Interviewer: How does the starting design, a 77-residue minibinder, sit on its target, a SUI1 domain-containing protein from Agaricomycetidae?

Target: MSVQNLNSFDPFADEGDPLGGNNDVGSQQNYIHIRIQQRNGRKTLTTLQGLPKEYDSKKLLKAFKKEFACNGTLVDDEEMGQVIQLQGDQRVKIANFLTEEGIPKNTIKLHGF

Starting design: QSPFERAMEEFEREMRRAEAEYSSKRVIAREMLRVGRRLLKRAIREAPGYSEEYLADDIEDFIEFALGFIKDHLEDQ

Predicted starting complex, target first:
Amino acid sequence: MSVQNLNSFDPFADEGDPLGGNNDVGSQQNYIHIRIQQRNGRKTLTTLQGLPKEYDSKKLLKAFKKEFACNGTLVDDEEMGQVIQLQGDQRVKIANFLTEEGIPKNTIKLHGF
Amino acid sequence: QSPFERAMEEFEREMRRAEAEYSSKRVIAREMLRVGRRLLKRAIREAPGYSEEYLADDIEDFIEFALGFIKDHLEDQ
């Protein structure tokens, strides 16, 4: 399922994203974005994009589905690369999981709070 | 949390129990088909106020979840 169909308000997706209080001027592509949106106007869908290439998105999706007991799919987007979609509001669970795997908190942007 | 989301969480817990109790992937898959049927029937009963459209959507989501879990289990090394 394509993330772009559910992300019609994309211009506001980065609104809560601080300019990096850490002054990282030269590394714009390292942010991982975790967003929610509604499927069919009823169910919440969480999207995860911007994973570094060294991570295997298929394996990560399987782990998320098992750990969070939810449906999920992997979408290849021409602009955004591999995007993980999970059913439900999994934003906090994803951020915690990635942090425990060693991803720095300051590279993860949680949207929609 | 919907009854179907609770059923998905219980399905995952029941999978862990089956993995601890049985060593055969085929036996575990068969057990989890039985568990999935039981949990789906219960979730439907716990959602009496759903429109038929919402019910169909949630049933489909649960079936996709359960079958995907069983498939992934059978394919694991």

Designer: Mostly through helix 3. Binder D57, D58 and D61 form salt bridges with a basic patch, target R39, R42 and K43, while binder F65 rests on target A69 and C70. All structures and outcomes here are computed, not measured.

Interviewer: Binder D57 pairs with target R39 and R42. Would you expect D57E to destabilise the complex?

Designer: No, it is likely stabilised, and this design becomes the baseline. Glutamate keeps those bridges and adds a hydrogen bond to target N40, perhaps through its longer reach.

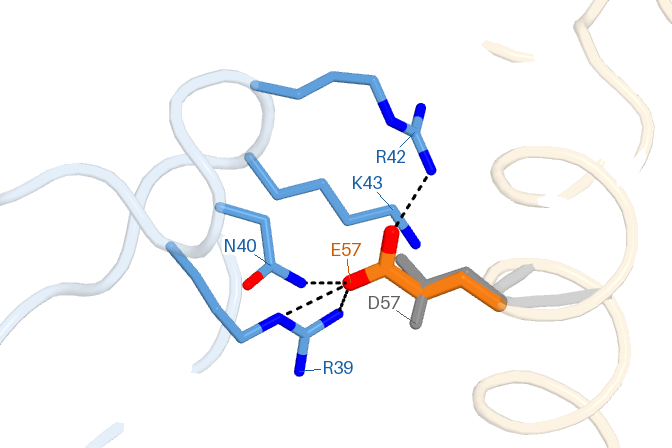
D57E beside target R39, N40, R42 and K43, with the old side chain gray, the new one orange and target residues blue. Here and below, any dashes link polar atoms that lie close in one sampled model; the discussion ignores those that don't recur across predictions.

Interviewer: On helix 1, binder E12 lies against target A69. Your verdict on E12F: tighter, looser or the same?

Designer: Predicted looser, so E12 stays. No reliable pose emerges, so poor tolerance of bulk is only a guess.

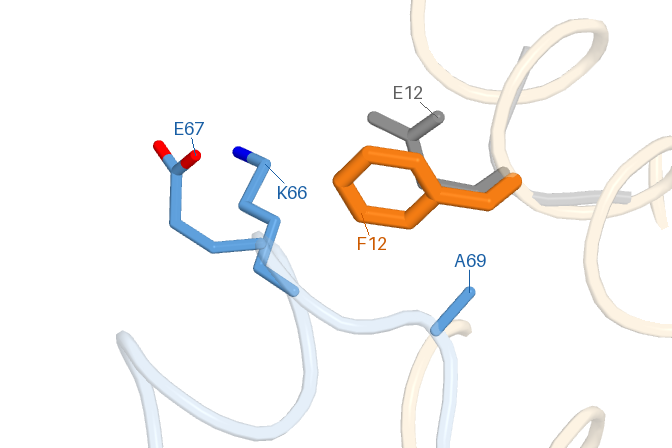
E12F laid onto the earlier design's pose, near target K66, E67 and A69.

Interviewer: Binder F69, on helix 3, leans on target K66. Any benefit from F69Q?

Designer: Yes, a large predicted benefit, and it joins the baseline. Glutamine only grazes target K65 and K66, but binder M8, E9 and E12 gain contact with target C70, A69 and K66 respectively. Removing the ring may let helix 1 settle closer.

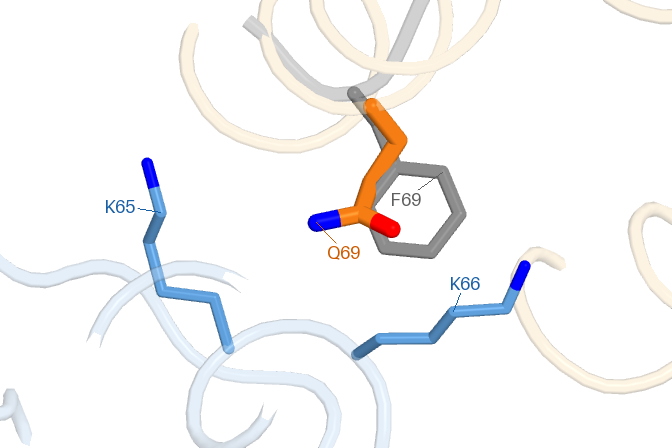
F69Q with target K65 and K66.

Interviewer: Binder D61 bridges to target R39 and K43, and hydrogen-bonds with target Q87 and, through the backbone, N71. What does D61Y do to affinity?

Designer: It lowers predicted affinity sharply, so D61 stays. The pose is uncertain, but losing a negative charge beside basic residues is a plausible cause.

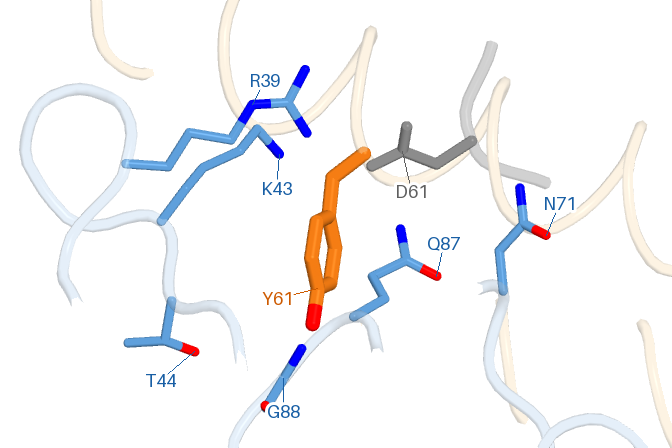
D61Y among target R39, K43, N71 and Q87.

Interviewer: Binder Y54, on helix 3, has packing and a backbone hydrogen bond with target R42. Would Y54E destabilise the complex?

Designer: No, stability likely stays about the same, and Y54 remains. Glutamate still lies against that arginine and forms a salt bridge, perhaps an even trade.

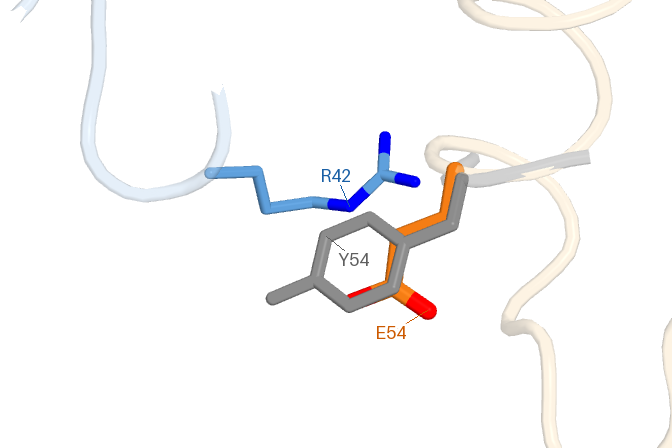
Y54E beside target R42.

Interviewer: Binder R16, on helix 1, forms a salt bridge with target E67. Is R16K tighter, looser or the same?

Designer: About the same in the predictions, so it isn't kept. Lysine finds no lasting partner, suggesting the bridge is dispensable. Binder E12 gains target A69, while binder M8 loses target C70.

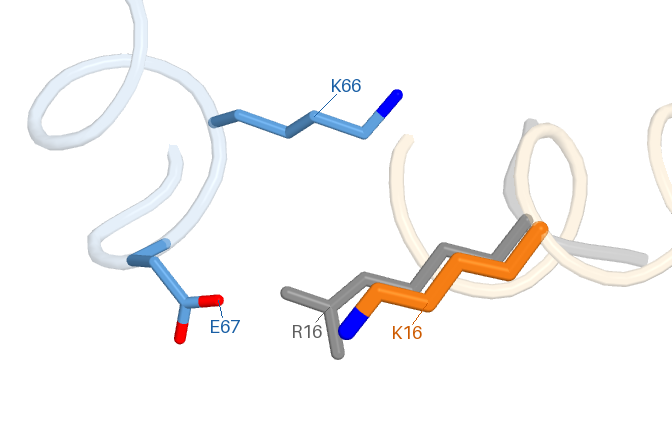
R16K near target K66 and E67.

Interviewer: Back to binder D61, paired with target R39 and K43. Any benefit from D61M?

Designer: None. It's a large predicted liability and is dropped. Methionine keeps the backbone bond with target N71 and touches target Q87, but cannot form salt bridges. Binder E57 also loses target R39 and K43.

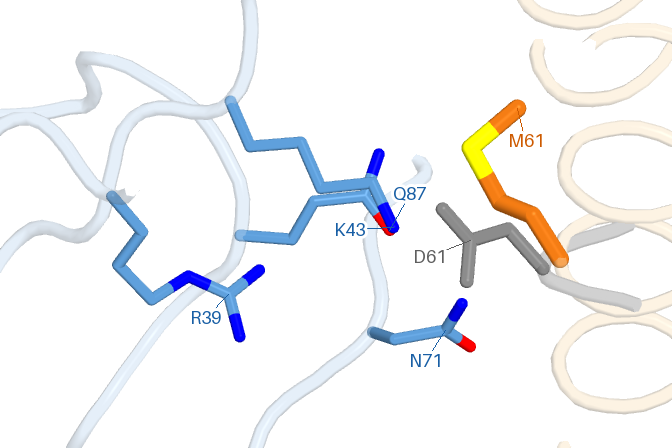
D61M with target R39, K43, N71 and Q87.

Interviewer: And what does D61N, at that same bridging aspartate, do to affinity?

Designer: It lowers computed affinity greatly, so the baseline holds. Asparagine hydrogen-bonds to target N71, but the bridges vanish, and binder Y54 and E57 lose contacts too. Since its size is nearly aspartate's, charge appears to be what matters.

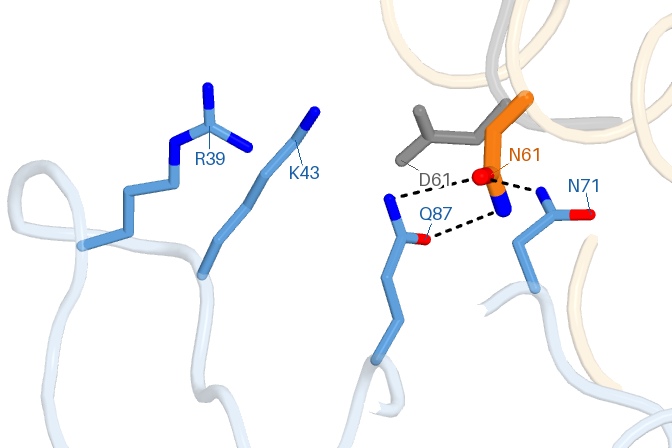
D61N with target R39, K43, N71 and Q87.

Interviewer: Binder E57 engages target R39, N40, R42 and K43. Would you expect E57N to destabilise the complex?

Designer: Yes, it is likely destabilised severely, so E57 stays. Asparagine merely brushes target K43, and binder M8 and Y54 also lose contacts. The basic patch seems to need an acid here too.

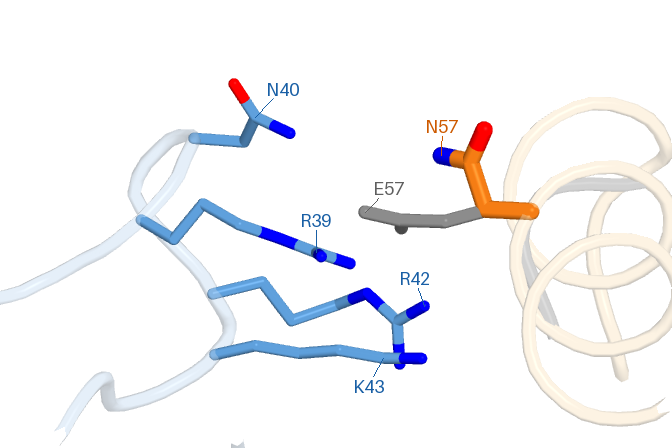
E57N beside target R39, N40, R42 and K43.

Interviewer: Binder E12 now rests on target K66. What's your verdict on E12A?

Designer: Predicted tighter, and it enters the baseline. Alanine only skims target K66 and A69, while binder Q69 settles against that lysine. A small side chain may leave the surfaces room to meet.

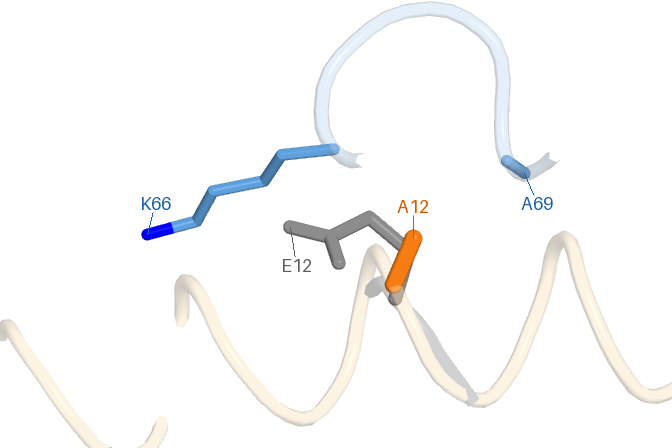
E12A near target K66 and A69.

Interviewer: On this baseline, binder Y54 still lies against target R42. Any benefit from Y54E now?

Designer: No predicted benefit or harm, so tyrosine stays. Glutamate again adds a salt bridge to that arginine, which apparently accepts either a ring or an acid.

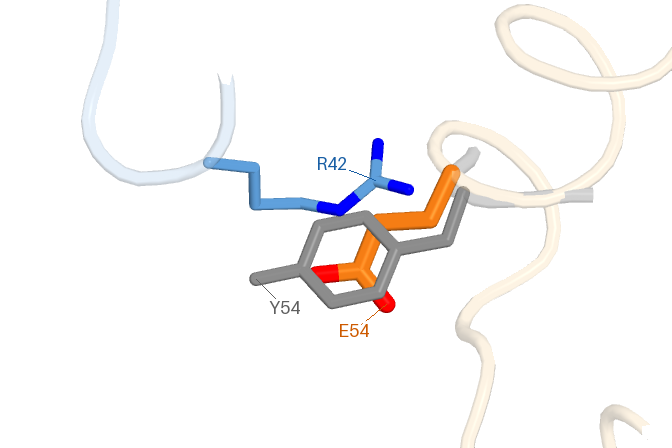
Y54E with target R42.

Interviewer: Binder E57 currently hydrogen-bonds to target N40, bridges to R42 and touches K43. What does E57Y do to affinity?

Designer: It lowers modelled affinity and is set aside. Tyrosine holds no stable contact, and binder Y54 and D58 lose their interactions with target R42. The acid may help anchor its neighbours.

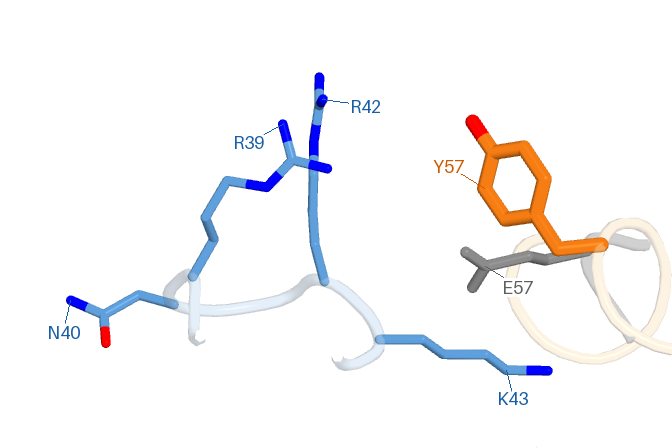
E57Y among target R39, N40, R42 and K43.

Interviewer: Binder Y50, in a loop, just grazes target R42. Would Y50Q destabilise the complex?

Designer: No, stability is likely unchanged, and the baseline stands. Glutamine makes no persistent contact, so that light touch probably contributes little.

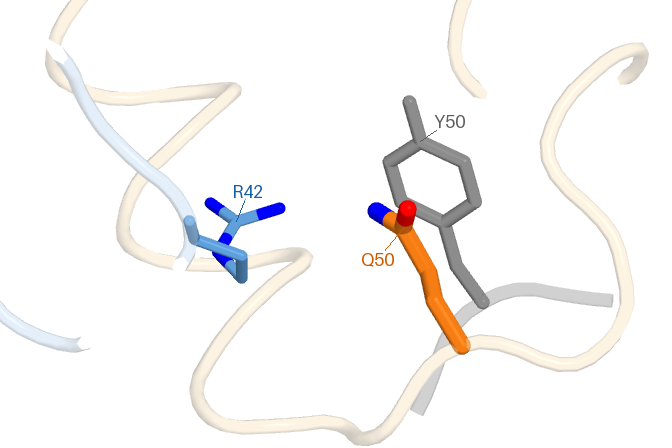
Y50Q near target R42.

Interviewer: Binder F65 covers target A69 and C70, with a backbone hydrogen bond to target N71. Is F65I tighter, looser or the same?

Designer: Predicted much looser, so F65 stays. Isoleucine touches target C70 and N71 but loses A69 and that bond. Binder Q69 gains a hydrogen bond to target K65's backbone, yet binder M8, E9 and E57 lose packing. A branched hydrophobic group apparently cannot replace the broad ring.

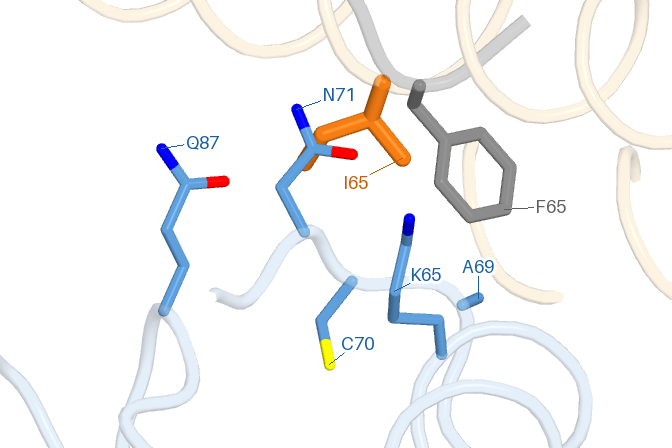
F65I with target K65, A69, C70, N71 and Q87.

Interviewer: Any benefit from F65D, replacing that same ring over target A69 and C70?

Designer: None. It's a major predicted liability and is discarded. Aspartate touches target C70 and N71 and bonds to the latter's backbone, and binder Q69 again bonds to target K65. However, binder M8, D61 and E64 lose contacts. A small, charged group probably suits this nonpolar spot poorly.

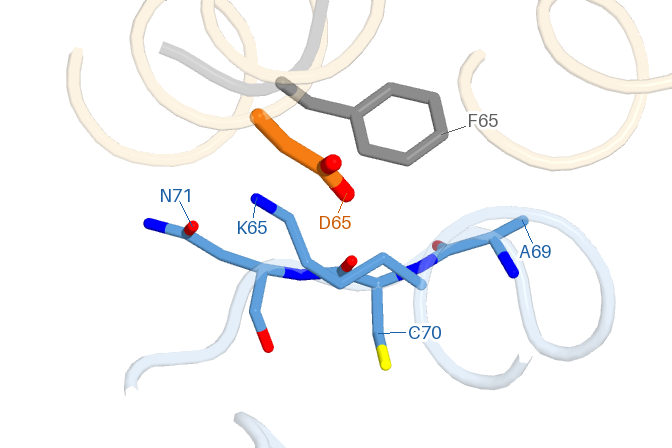
F65D with target K65, A69, C70 and N71.

Interviewer: Binder D61 now has a salt bridge with target K43 and a backbone bond with target N71. What does D61E do to affinity?

Designer: Nothing meaningful; predicted affinity holds steady, and D61 remains. Glutamate preserves both interactions, suggesting that charge matters more than length.

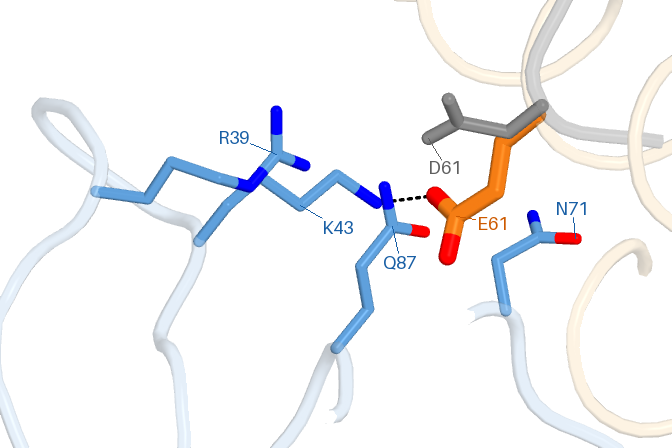
D61E among target R39, K43, N71 and Q87.

Interviewer: Binder E64, on helix 3, sits against target N71. Would you expect E64Y to destabilise the complex?

Designer: No, stability likely stays level, and the mutation isn't kept. Tyrosine touches the same residue, so this contact seems undemanding.

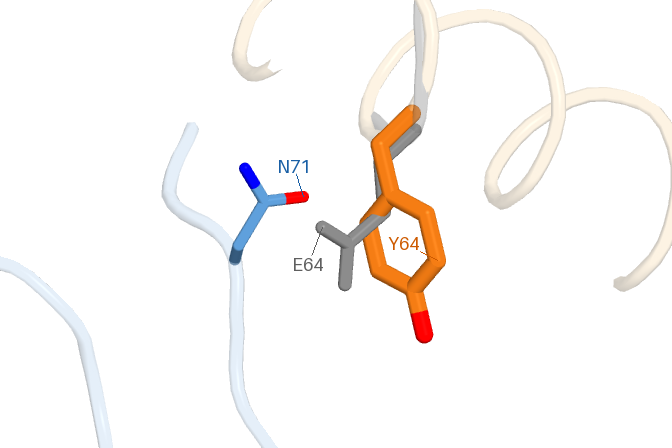
E64Y beside target N71.

Interviewer: Binder E57 contacts target N40, R42 and K43. Your verdict on the reversal, E57D?

Designer: Predicted about the same, so E57 stays. Aspartate loses target N40 but bridges to target R42 and K43. Glutamate's earlier advantage may depend on the surrounding residues; the contacts don't settle why.

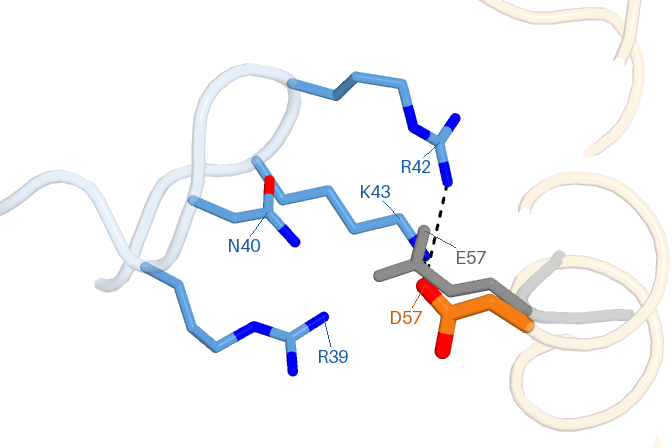
E57D beside target R39, N40, R42 and K43.

Interviewer: Binder Y50 still brushes target R42. Any benefit from Y50K?

Designer: Neither benefit nor harm is predicted, and Y50 remains. Lysine finds no steady partner, consistent with a position at the interface's edge.

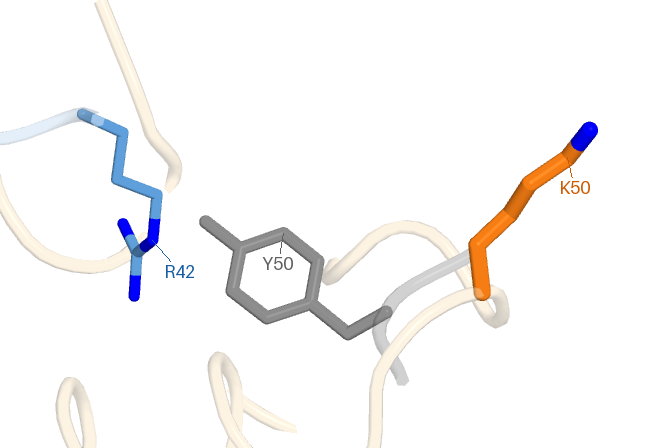
Y50K near target R42.

Interviewer: Which design ranks best overall?

Designer: The one carrying E12A, D57E and F69Q. It is predicted to bind far better than the start, with a confidently modelled interface.

Its sequence: QSPFERAMEEFAREMRRAEAEYSSKRVIAREMLRVGRRLLKRAIREAPGYSEEYLAEDIEDFIEFALGQIKDHLEDQ

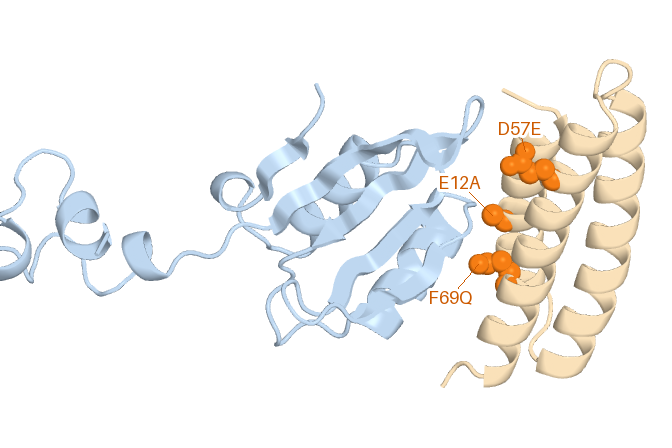
The whole final complex, with the target pale blue, the binder pale orange and side chains that differ from the start as orange spheres.

Interviewer: So what does this target want from a binder?

Designer: The predictions favor acids at binder positions 57 and 61, facing the target's basic patch around R42 and K43. Either aspartate or glutamate serves in the best design. They also favor phenylalanine at binder 65, over target A69 and C70. Nearby, they prefer a small alanine at binder 12 and glutamine over phenylalanine at binder 69, possibly because both helices can then lie close to the target.

Binder positions 16, 50, 54 and 64 tolerate the mutations tried. Binder M8 and E9 add packing, and E19, D58 and D72 add salt bridges, though no mutation tests their importance. The predictions argue against neutral residues at binder 57 or 61, giving up the ring at 65, and placing phenylalanine at 12 or 69.